Designing a nanobody against a bacterial S4 domain protein

The target is a bacterial RNA-binding S4 domain-containing protein.

Target sequence: MRLDVFLKASGVIKRRSLANELCDRGLVSVNGAKGKAGRVLKEGDIVDVKVGMYKYKLEVLSLPERKVNRLTEENFRILEKSVEKVDG

Starting nanobody, numbered sequentially: EVQLVESGGGLVQPGGSLRLSCTASGMIFSIYSMGWYRQAPGNQRELAATIRSNGNTYYADSVKGRFTISRDKNTVYLQMNSLKPEDTAVYYCHLIERISKYRFGHYWGQGTQVTVSS

Structure prediction before any mutation:
């Protein structure tokens, strides 16, 4: 499953075009490296994404072989969801 | 069905230490990860620490350097040092079971109270 497809199917990013934009802007990483939208994900991958004020850290569990509209807790989990700090 | 039994919670002074343990029992195909979530009053449940079967660990920023997770077979431990009042919460054991190539199961303990107060 492509990274951009995963981000949309997880529900973390509402639109695939936004997922692509975030990848292009370097706001998505996979295992600490810049996440290209077309990167094929595998079990155990750690996906970090920054969208608006929110930061998510996701762990990939299983990825379906068939296309799905929405992933479930069997497919990934959220390790962290946080709001960007307001700092000086 | 998998059952998680937690122990080690209690009342401790700021700066103190506690060690949580959790043992998984029942029919388990394979353990993908075990870990600890916590929930303070009025807050959402949040991950504190997790350990995968390959030994990889993850810690929330709020506990990093103070908490240490370890696992021995079906038992996971959380060593909590330098405890602060903001660590006060119900701590829940969590287990992710790999049931098959495409199926994972999630299991939760009933929770153990940790209170950090003078």
């Amino acid at each position: 499953m492509r990274l951009d497809v995963f981000l949309k199917a997880s529900g973390v990013i509402k639109r695939r075009s936004l997922a692509n934009e975030l990848c292009d802007r370097g706001l998505v990483s996979v295992n600490g490296a810049k996440g290209k939208a077309g990167r094929v994900l595998k079990e155990g991958d750690i996906v970090d994404v920054k969208v608006g004020m929110y930061k998510y850290k996701l762990e990939v569990l299983s990825l379906p072989e068939r296309k799905v509209n929405r992933l479930t807790e069997e497919n990934f989990r959220i390790l962290e969801k946080s709001v960007e700090k307001v700092d000086g | 069905e998998v059952q998680l039994v937690e122990s080690g919670g209690g009342l401790v002074q700021p700066g103190g230490s506690l060690r949580l343990s959790c043992t998984a029992s029942g029919m388990i195909f394979s353990i993908y990860s075990m870990g600890w979530y916590r929930q303070a009053p009025g807050n959402q449940r949040e991950l504190a620490a997790t350990i995968r079967s390959n030994g990889n660990t993850y810690y929330a920023d709020s506990v990093k350097g103070r908490f240490t997770i370890s696992r021995d077979k079906n038992t996971v431990y959380l060593q909590m040092n330098s405890l602060k009042p903001e660590d006060t919460a119900v701590y829940y054991c969590h287990l992710i079971e790999r049931i098959s190539k495409y199926r994972f199961g999630h299991y939760w303990g009933q929770g153990t109270q940790v209170t950090v107060s003078s």

Nothing here is measured: every structure and every effect on binding is a computed prediction.

What does Phe29Ser, in the binder's CDR1, do to the starting design?

Prediction: The mutation is tolerated, with about the same modelled binding. Neither side chain keeps in touch with the target, which may be why shrinking it matters so little. The starting design remains the running best.

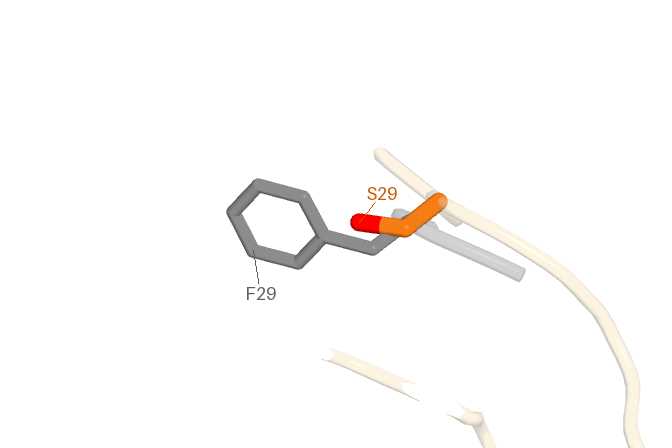
Phe29Ser has no target residue near enough to draw; close-ups show old side chains in gray, new ones in orange and target residues in blue. Here and below, any dashes link polar atoms that lie close in one sampled model; the text follows the consensus of the predictions, so the two can differ.

How does the binder fare with Tyr32His/Tyr58Leu/Lys101Arg/Tyr102Arg, spanning all three CDRs?

Prediction: Predicted binding is far weaker, and the variant, which cannot be placed reliably on the target, is dropped. The binder's Tyr32, Tyr58 and Tyr102 had hydrogen-bonded to target Glu59, Glu80 and Glu65, respectively, while its Lys101 had no lasting contact. Losing three bonding rings is a plausible cause, but their shares cannot be separated.

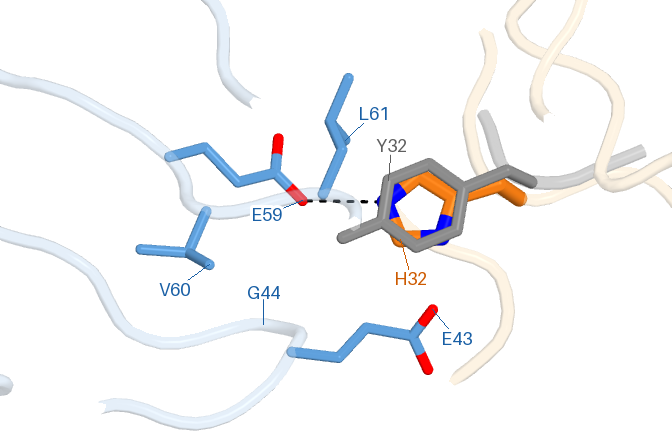
Tyr32His beside target Glu43, Gly44, Glu59 and Leu61.

What happens with Tyr32Trp alone, in CDR1?

Prediction: The mutation is predicted to boost binding and enters the running best. Tyrosine lay against target Glu43, Glu59 and Leu61 and hydrogen-bonded to Glu59. Tryptophan keeps all of this and also reaches target Gly44, while binder Arg98 settles against target Glu43. The larger ring probably covers more surface while still offering a hydrogen-bond donor.

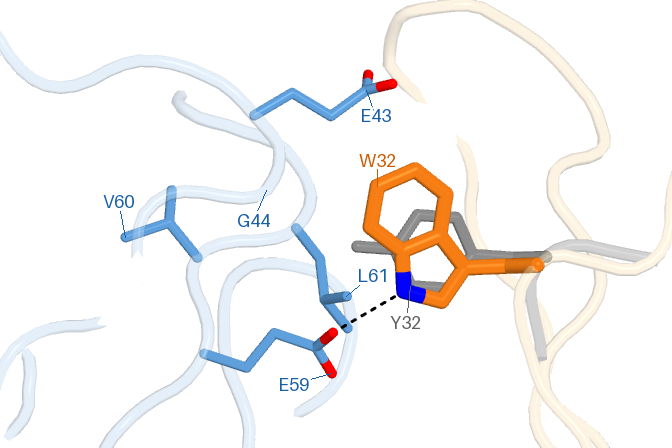
Tyr32Trp beside target Glu43, Gly44, Glu59 and Leu61.

What is the effect of Arg98Asp, in CDR3?

Prediction: It is predicted to be severely damaging and is discarded. Arginine formed a salt bridge with target Glu43, whereas the variant has no dependable binding geometry. Aspartate would bring a negative charge toward that glutamate, so repulsion is a likely explanation.

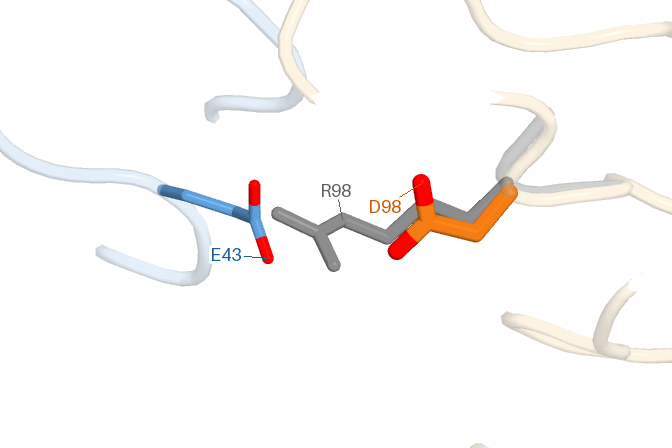
Arg98Asp, overlaid on the earlier pose, with target Glu43.

Where does Thr50Gln/Ile96Gln/Phe104Ser/His106Arg, in CDR2 and CDR3, lead?

Prediction: Predicted binding is much weaker, with the complex left uncertain, so the running best stands. Binder Thr50 and Ile96 had flanked target Arg77, binder Phe104 had covered target Glu43, Leu61 and Ser62, and binder His106 had bonded to the backbone of target Glu73. Disturbing several patches together may be too much, though no single mutation can be blamed.

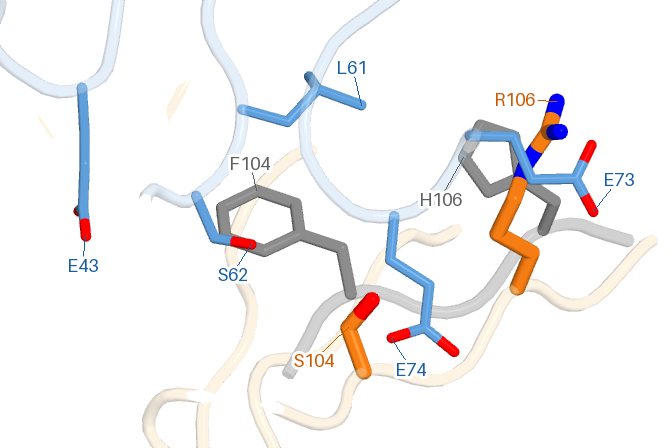
His106Arg/Phe104Ser near target Glu43, Leu61, Ser62, Glu73 and Glu74.

What about Ser33Asn/Arg52Phe/Tyr102Ile/Phe104Trp, across the three CDRs?

Prediction: The set is predicted to diminish binding sharply and is not kept. No trustworthy arrangement emerges. Previously, binder Ser33 hydrogen-bonded to target Arg77, binder Arg52 paired with target Glu59, and binder Tyr102 bonded to target Glu65. Phenylalanine and isoleucine side chains cannot make such polar links, and the bulkier residues at 33 and 104 might crowd the interface.

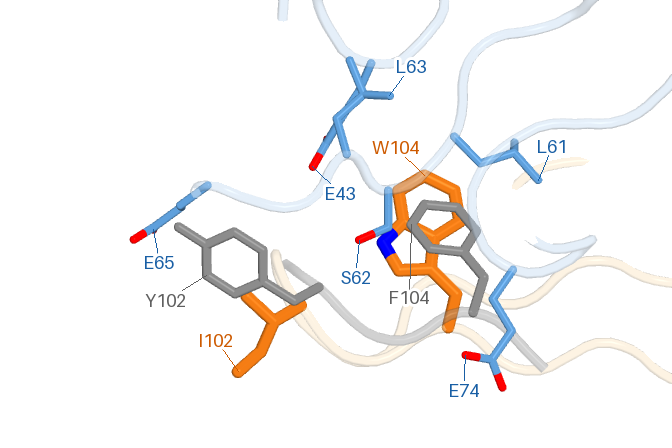
Phe104Trp/Tyr102Ile near target Glu43, Leu61, Ser62, Glu65 and Glu74.

How does the ring swap His106Tyr, in CDR3, turn out?

Prediction: Predicted binding is far weaker, and histidine stays. Both residues rest against target Glu73 and hydrogen-bond to its backbone, so the local contacts do not explain the drop. Elsewhere, packing is lost between binder Thr50 and target Arg77, and between binder Arg98 and Phe104 and target Glu43. The longer side chain may nudge the whole nanobody out of position.

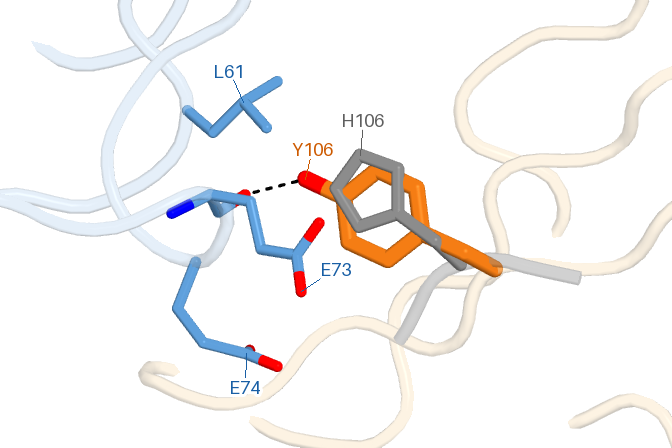
His106Tyr beside target Leu61, Glu73 and Glu74.

What follows from Arg98Gln, in CDR3?

Prediction: It is predicted to be tolerated, leaving the running best unchanged. The salt bridge to target Glu43 gives way to a glancing contact. Binder Arg52 loses its bond to the backbone of target Gly44, and binder His106 its packing with target Glu73, but binder Lys64 gains a salt bridge to target Glu80. That gain may compensate, and a neutral amide avoids the repulsion suspected for aspartate.

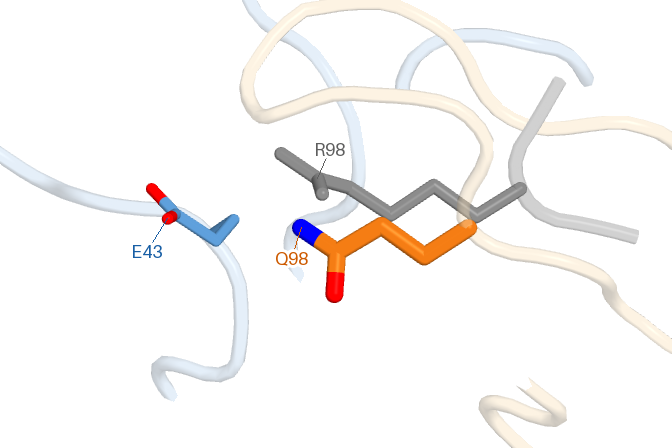
Arg98Gln with target Glu43.

What does Tyr58His/Arg98Lys/Arg103Leu/Phe104Thr, in CDR2 and CDR3, bring?

Prediction: The combination is predicted to be highly damaging and is set aside, its position on the target unresolved. Lysine preserves the charge at 98, but leucine cannot reproduce the salt bridge from binder Arg103 to target Glu74. Smaller residues also replace binder Tyr58, which lay on target Ile46, Lys57 and Leu79, and binder Phe104. Any of these could contribute.

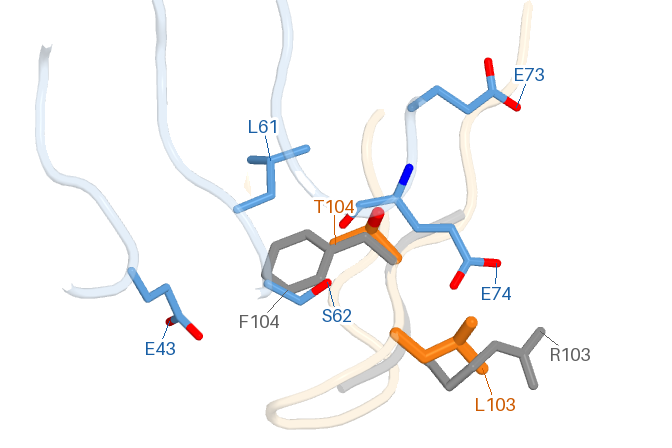
Arg103Leu/Phe104Thr, overlaid on the earlier pose, near target Glu43, Leu61, Ser62, Glu73 and Glu74.

And Arg103Val by itself, in CDR3?

Prediction: This single mutation is predicted to diminish binding greatly, so arginine is retained. It had formed a salt bridge with target Glu74, and with valine the binder finds no convincing fit. A short, nonpolar side chain offers that loop glutamate nothing, which suggests that the charge pair helps anchor CDR3.

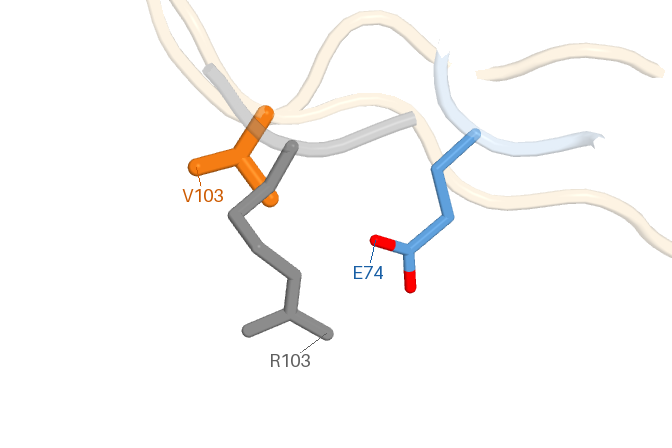
Arg103Val with target Glu74.

What comes of Thr50Val, in CDR2?

Prediction: Predicted binding is weaker, and threonine stays. It hydrogen-bonded to target Arg77 and lay against it, whereas valine only grazes target Arg77 and Leu79. Binder Leu47 and Ile96 also lose their packing there, although binder Lys64 gains a salt bridge to target Glu80. Because valine is nearly threonine's shape, the missing hydroxyl is the likely cause.

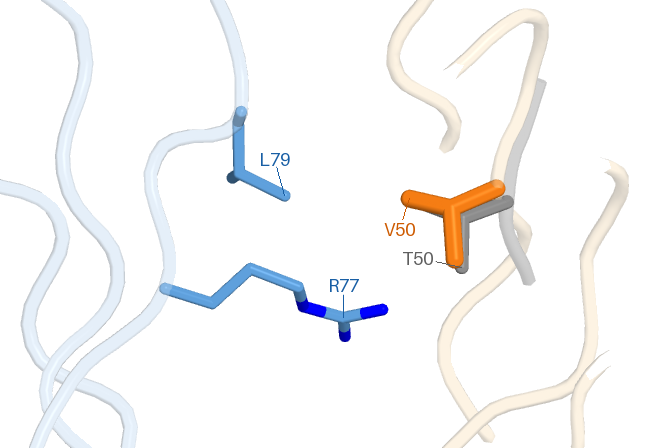
Thr50Val beside target Arg77 and Leu79.

How does CDR3 respond to Ile96Ser/Tyr102Phe/Phe104Tyr/His106Leu?

Prediction: Predicted binding is much weaker, with no well-defined complex, and the set is rejected. The mutations remove side-chain groups that bonded to target Glu65 and Glu73, shrink the residue lying against target Arg77, and add a hydroxyl near target Leu61. Even modest swaps may add up, but this trial isolates none of them.

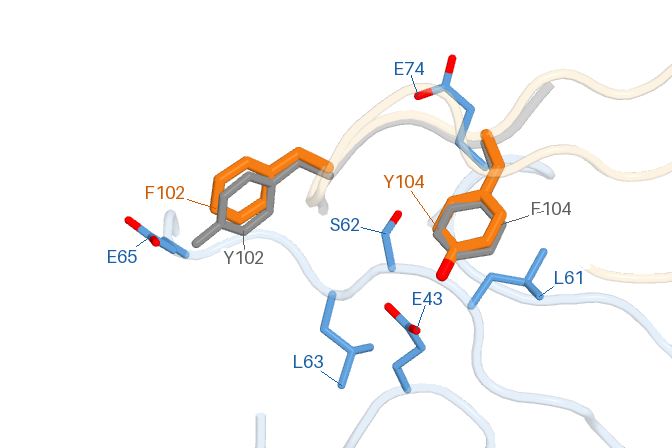
Phe104Tyr/Tyr102Phe, overlaid on the earlier pose, near target Glu43, Leu61, Ser62, Glu65 and Glu74.

What happens with Phe104Arg, in CDR3?

Prediction: It is predicted to be advantageous and joins Trp32 in the running best. Phenylalanine simply lay against target Glu43, Leu61 and Ser62. Arginine forms a salt bridge with Glu43, hydrogen-bonds to the Leu61 backbone and rests along Leu61 and Glu74. Binder Ile96 and Tyr102 gain packing with target Leu61 and Pro64, respectively, while binder Arg52 and Arg98 each give up a contact. Arginine probably suits this acidic patch because its long stem preserves packing while its tip supplies positive charge.

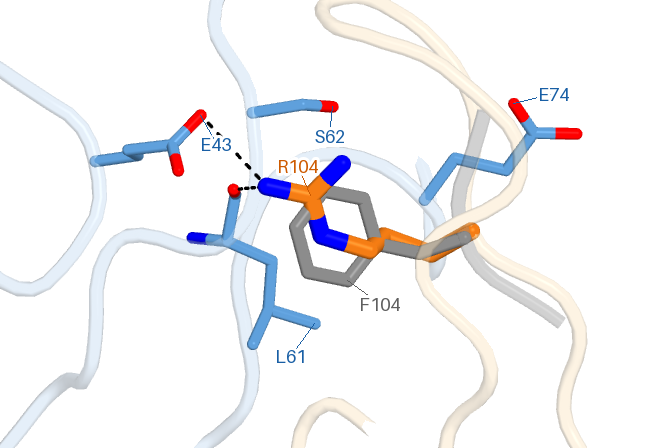
Phe104Arg among target Glu43, Leu61, Ser62 and Glu74.

What does Tyr58Asn, in CDR2, do?

Prediction: The mutation is predicted to be very damaging and is not carried forward. Tyrosine lay across target Lys57 and Leu79 and hydrogen-bonded to target Glu80; with asparagine, the docking becomes uncertain. Asparagine can form hydrogen bonds, but it probably lacks the reach and flat surface that these strand residues call for.

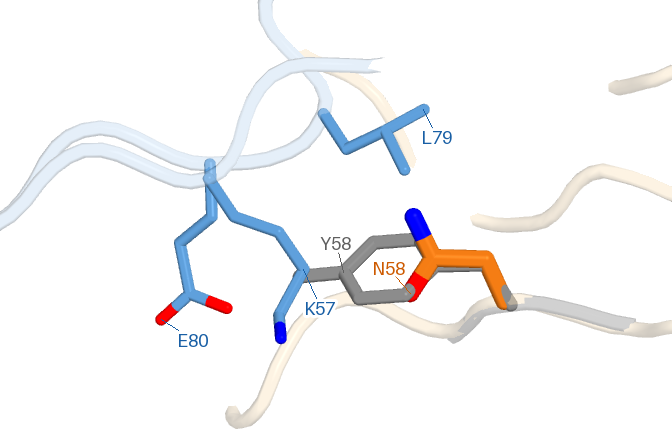
Tyr58Asn, overlaid on the earlier pose, near target Lys57, Leu79 and Glu80.

How does Arg98Thr, in CDR3, compare with the running best?

Prediction: Predicted binding is weaker, so Arg98 remains. Its salt bridge to target Glu43 disappears, and threonine makes no lasting contact in return. Since glutamine was tolerated, length may matter as well as charge, although that trial came before Arg104 was introduced.

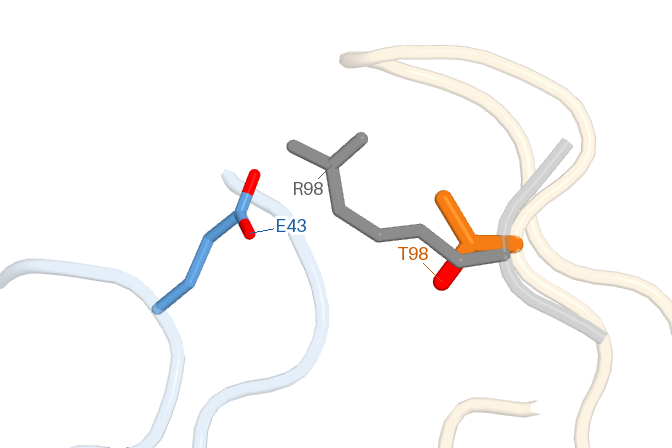
Arg98Thr with target Glu43.

What results from Thr50Gly/Arg98Thr/Tyr102Arg/Arg104Trp, in CDR2 and CDR3?

Prediction: The set is predicted to diminish binding drastically and is dropped, with no reliable placement on the target. It removes both arginines paired with target Glu43, the hydroxyl bonded to target Arg77, and the ring lying on target Pro64 and Glu65. Arg98Thr was already unfavorable alone, and the other mutations presumably deepen the loss.

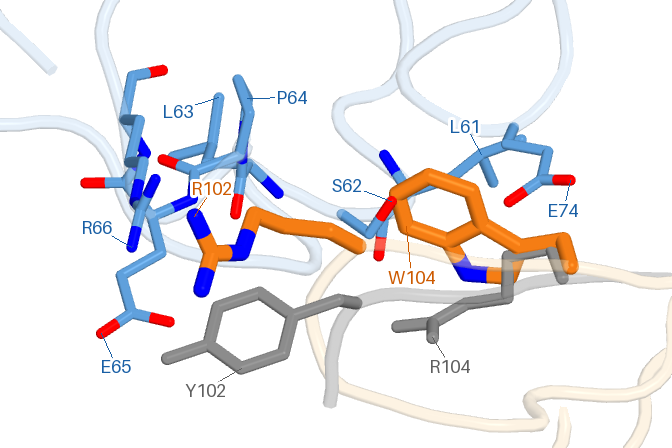
Arg104Trp/Tyr102Arg, overlaid on the earlier pose, near target Leu61, Ser62, Pro64, Glu65 and Glu74.

What is the effect of Arg52Tyr/Asn54Ser/Ile99Val/Gly105Pro, in CDR2 and CDR3?

Prediction: Predicted binding is stronger, and all four mutations enter the running best. Binder position 52 trades a salt bridge with target Glu59 for a hydrogen bond and ring packing against it. Binder Pro105 brushes target Glu74, which glycine did not, while positions 54 and 99 stay clear of the target. Binder Thr50 loses its packing with target Arg77 but keeps the hydrogen bond. The tyrosine may fit better, or proline may stiffen CDR3, but neither was tried alone.

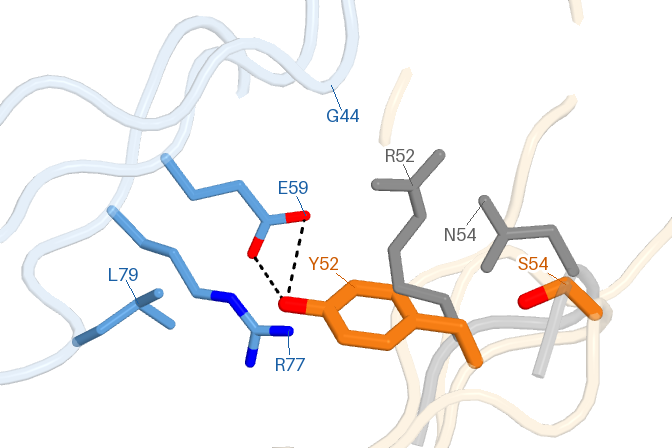
Arg52Tyr/Asn54Ser near target Gly44, Glu59, Arg77 and Leu79.

This design, carrying Tyr32Trp/Arg52Tyr/Asn54Ser/Ile99Val/Phe104Arg/Gly105Pro, is the best overall. Its interface is modelled with confidence, and its predicted binding is far stronger than that of the starting design.

Final sequence: EVQLVESGGGLVQPGGSLRLSCTASGMIFSIWSMGWYRQAPGNQRELAATIYSSGNTYYADSVKGRFTISRDKNTVYLQMNSLKPEDTAVYYCHLIERVSKYRRPHYWGQGTQVTVSS

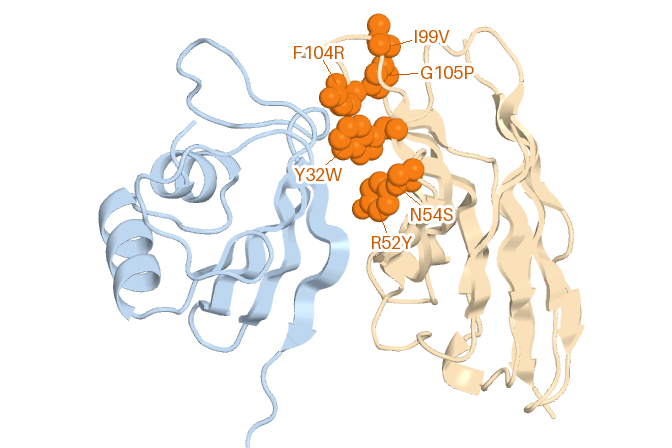
The final complex, with the target in pale blue, the binder in pale orange and side chains that differ from the start as orange spheres.

Along the target's strands, the predictions favor aromatic side chains that can also donate a hydrogen bond: binder Trp32 and Tyr52 at target Glu59, and binder Tyr58 across target Lys57, Leu79 and Glu80. Target Arg77 is met by hydrogen bonds from binder Ser33, Tyr37 and Thr50, with binder Ile96 alongside and binder Leu47 against neighboring target Leu79.

At the target's acidic loops, they favor long, positive side chains: binder Arg98 and Arg104 for target Glu43, and binder Arg103 for target Glu74. Binder Tyr102 and His106 complete the interface at target Glu65 and Glu73.

The predictions argue against an acidic or short residue at binder position 98, valine at 50 or 103, asparagine at 58 and tyrosine at 106. They also disfavor replacing several contact residues at once, which weakened modelled binding greatly whenever it was tried.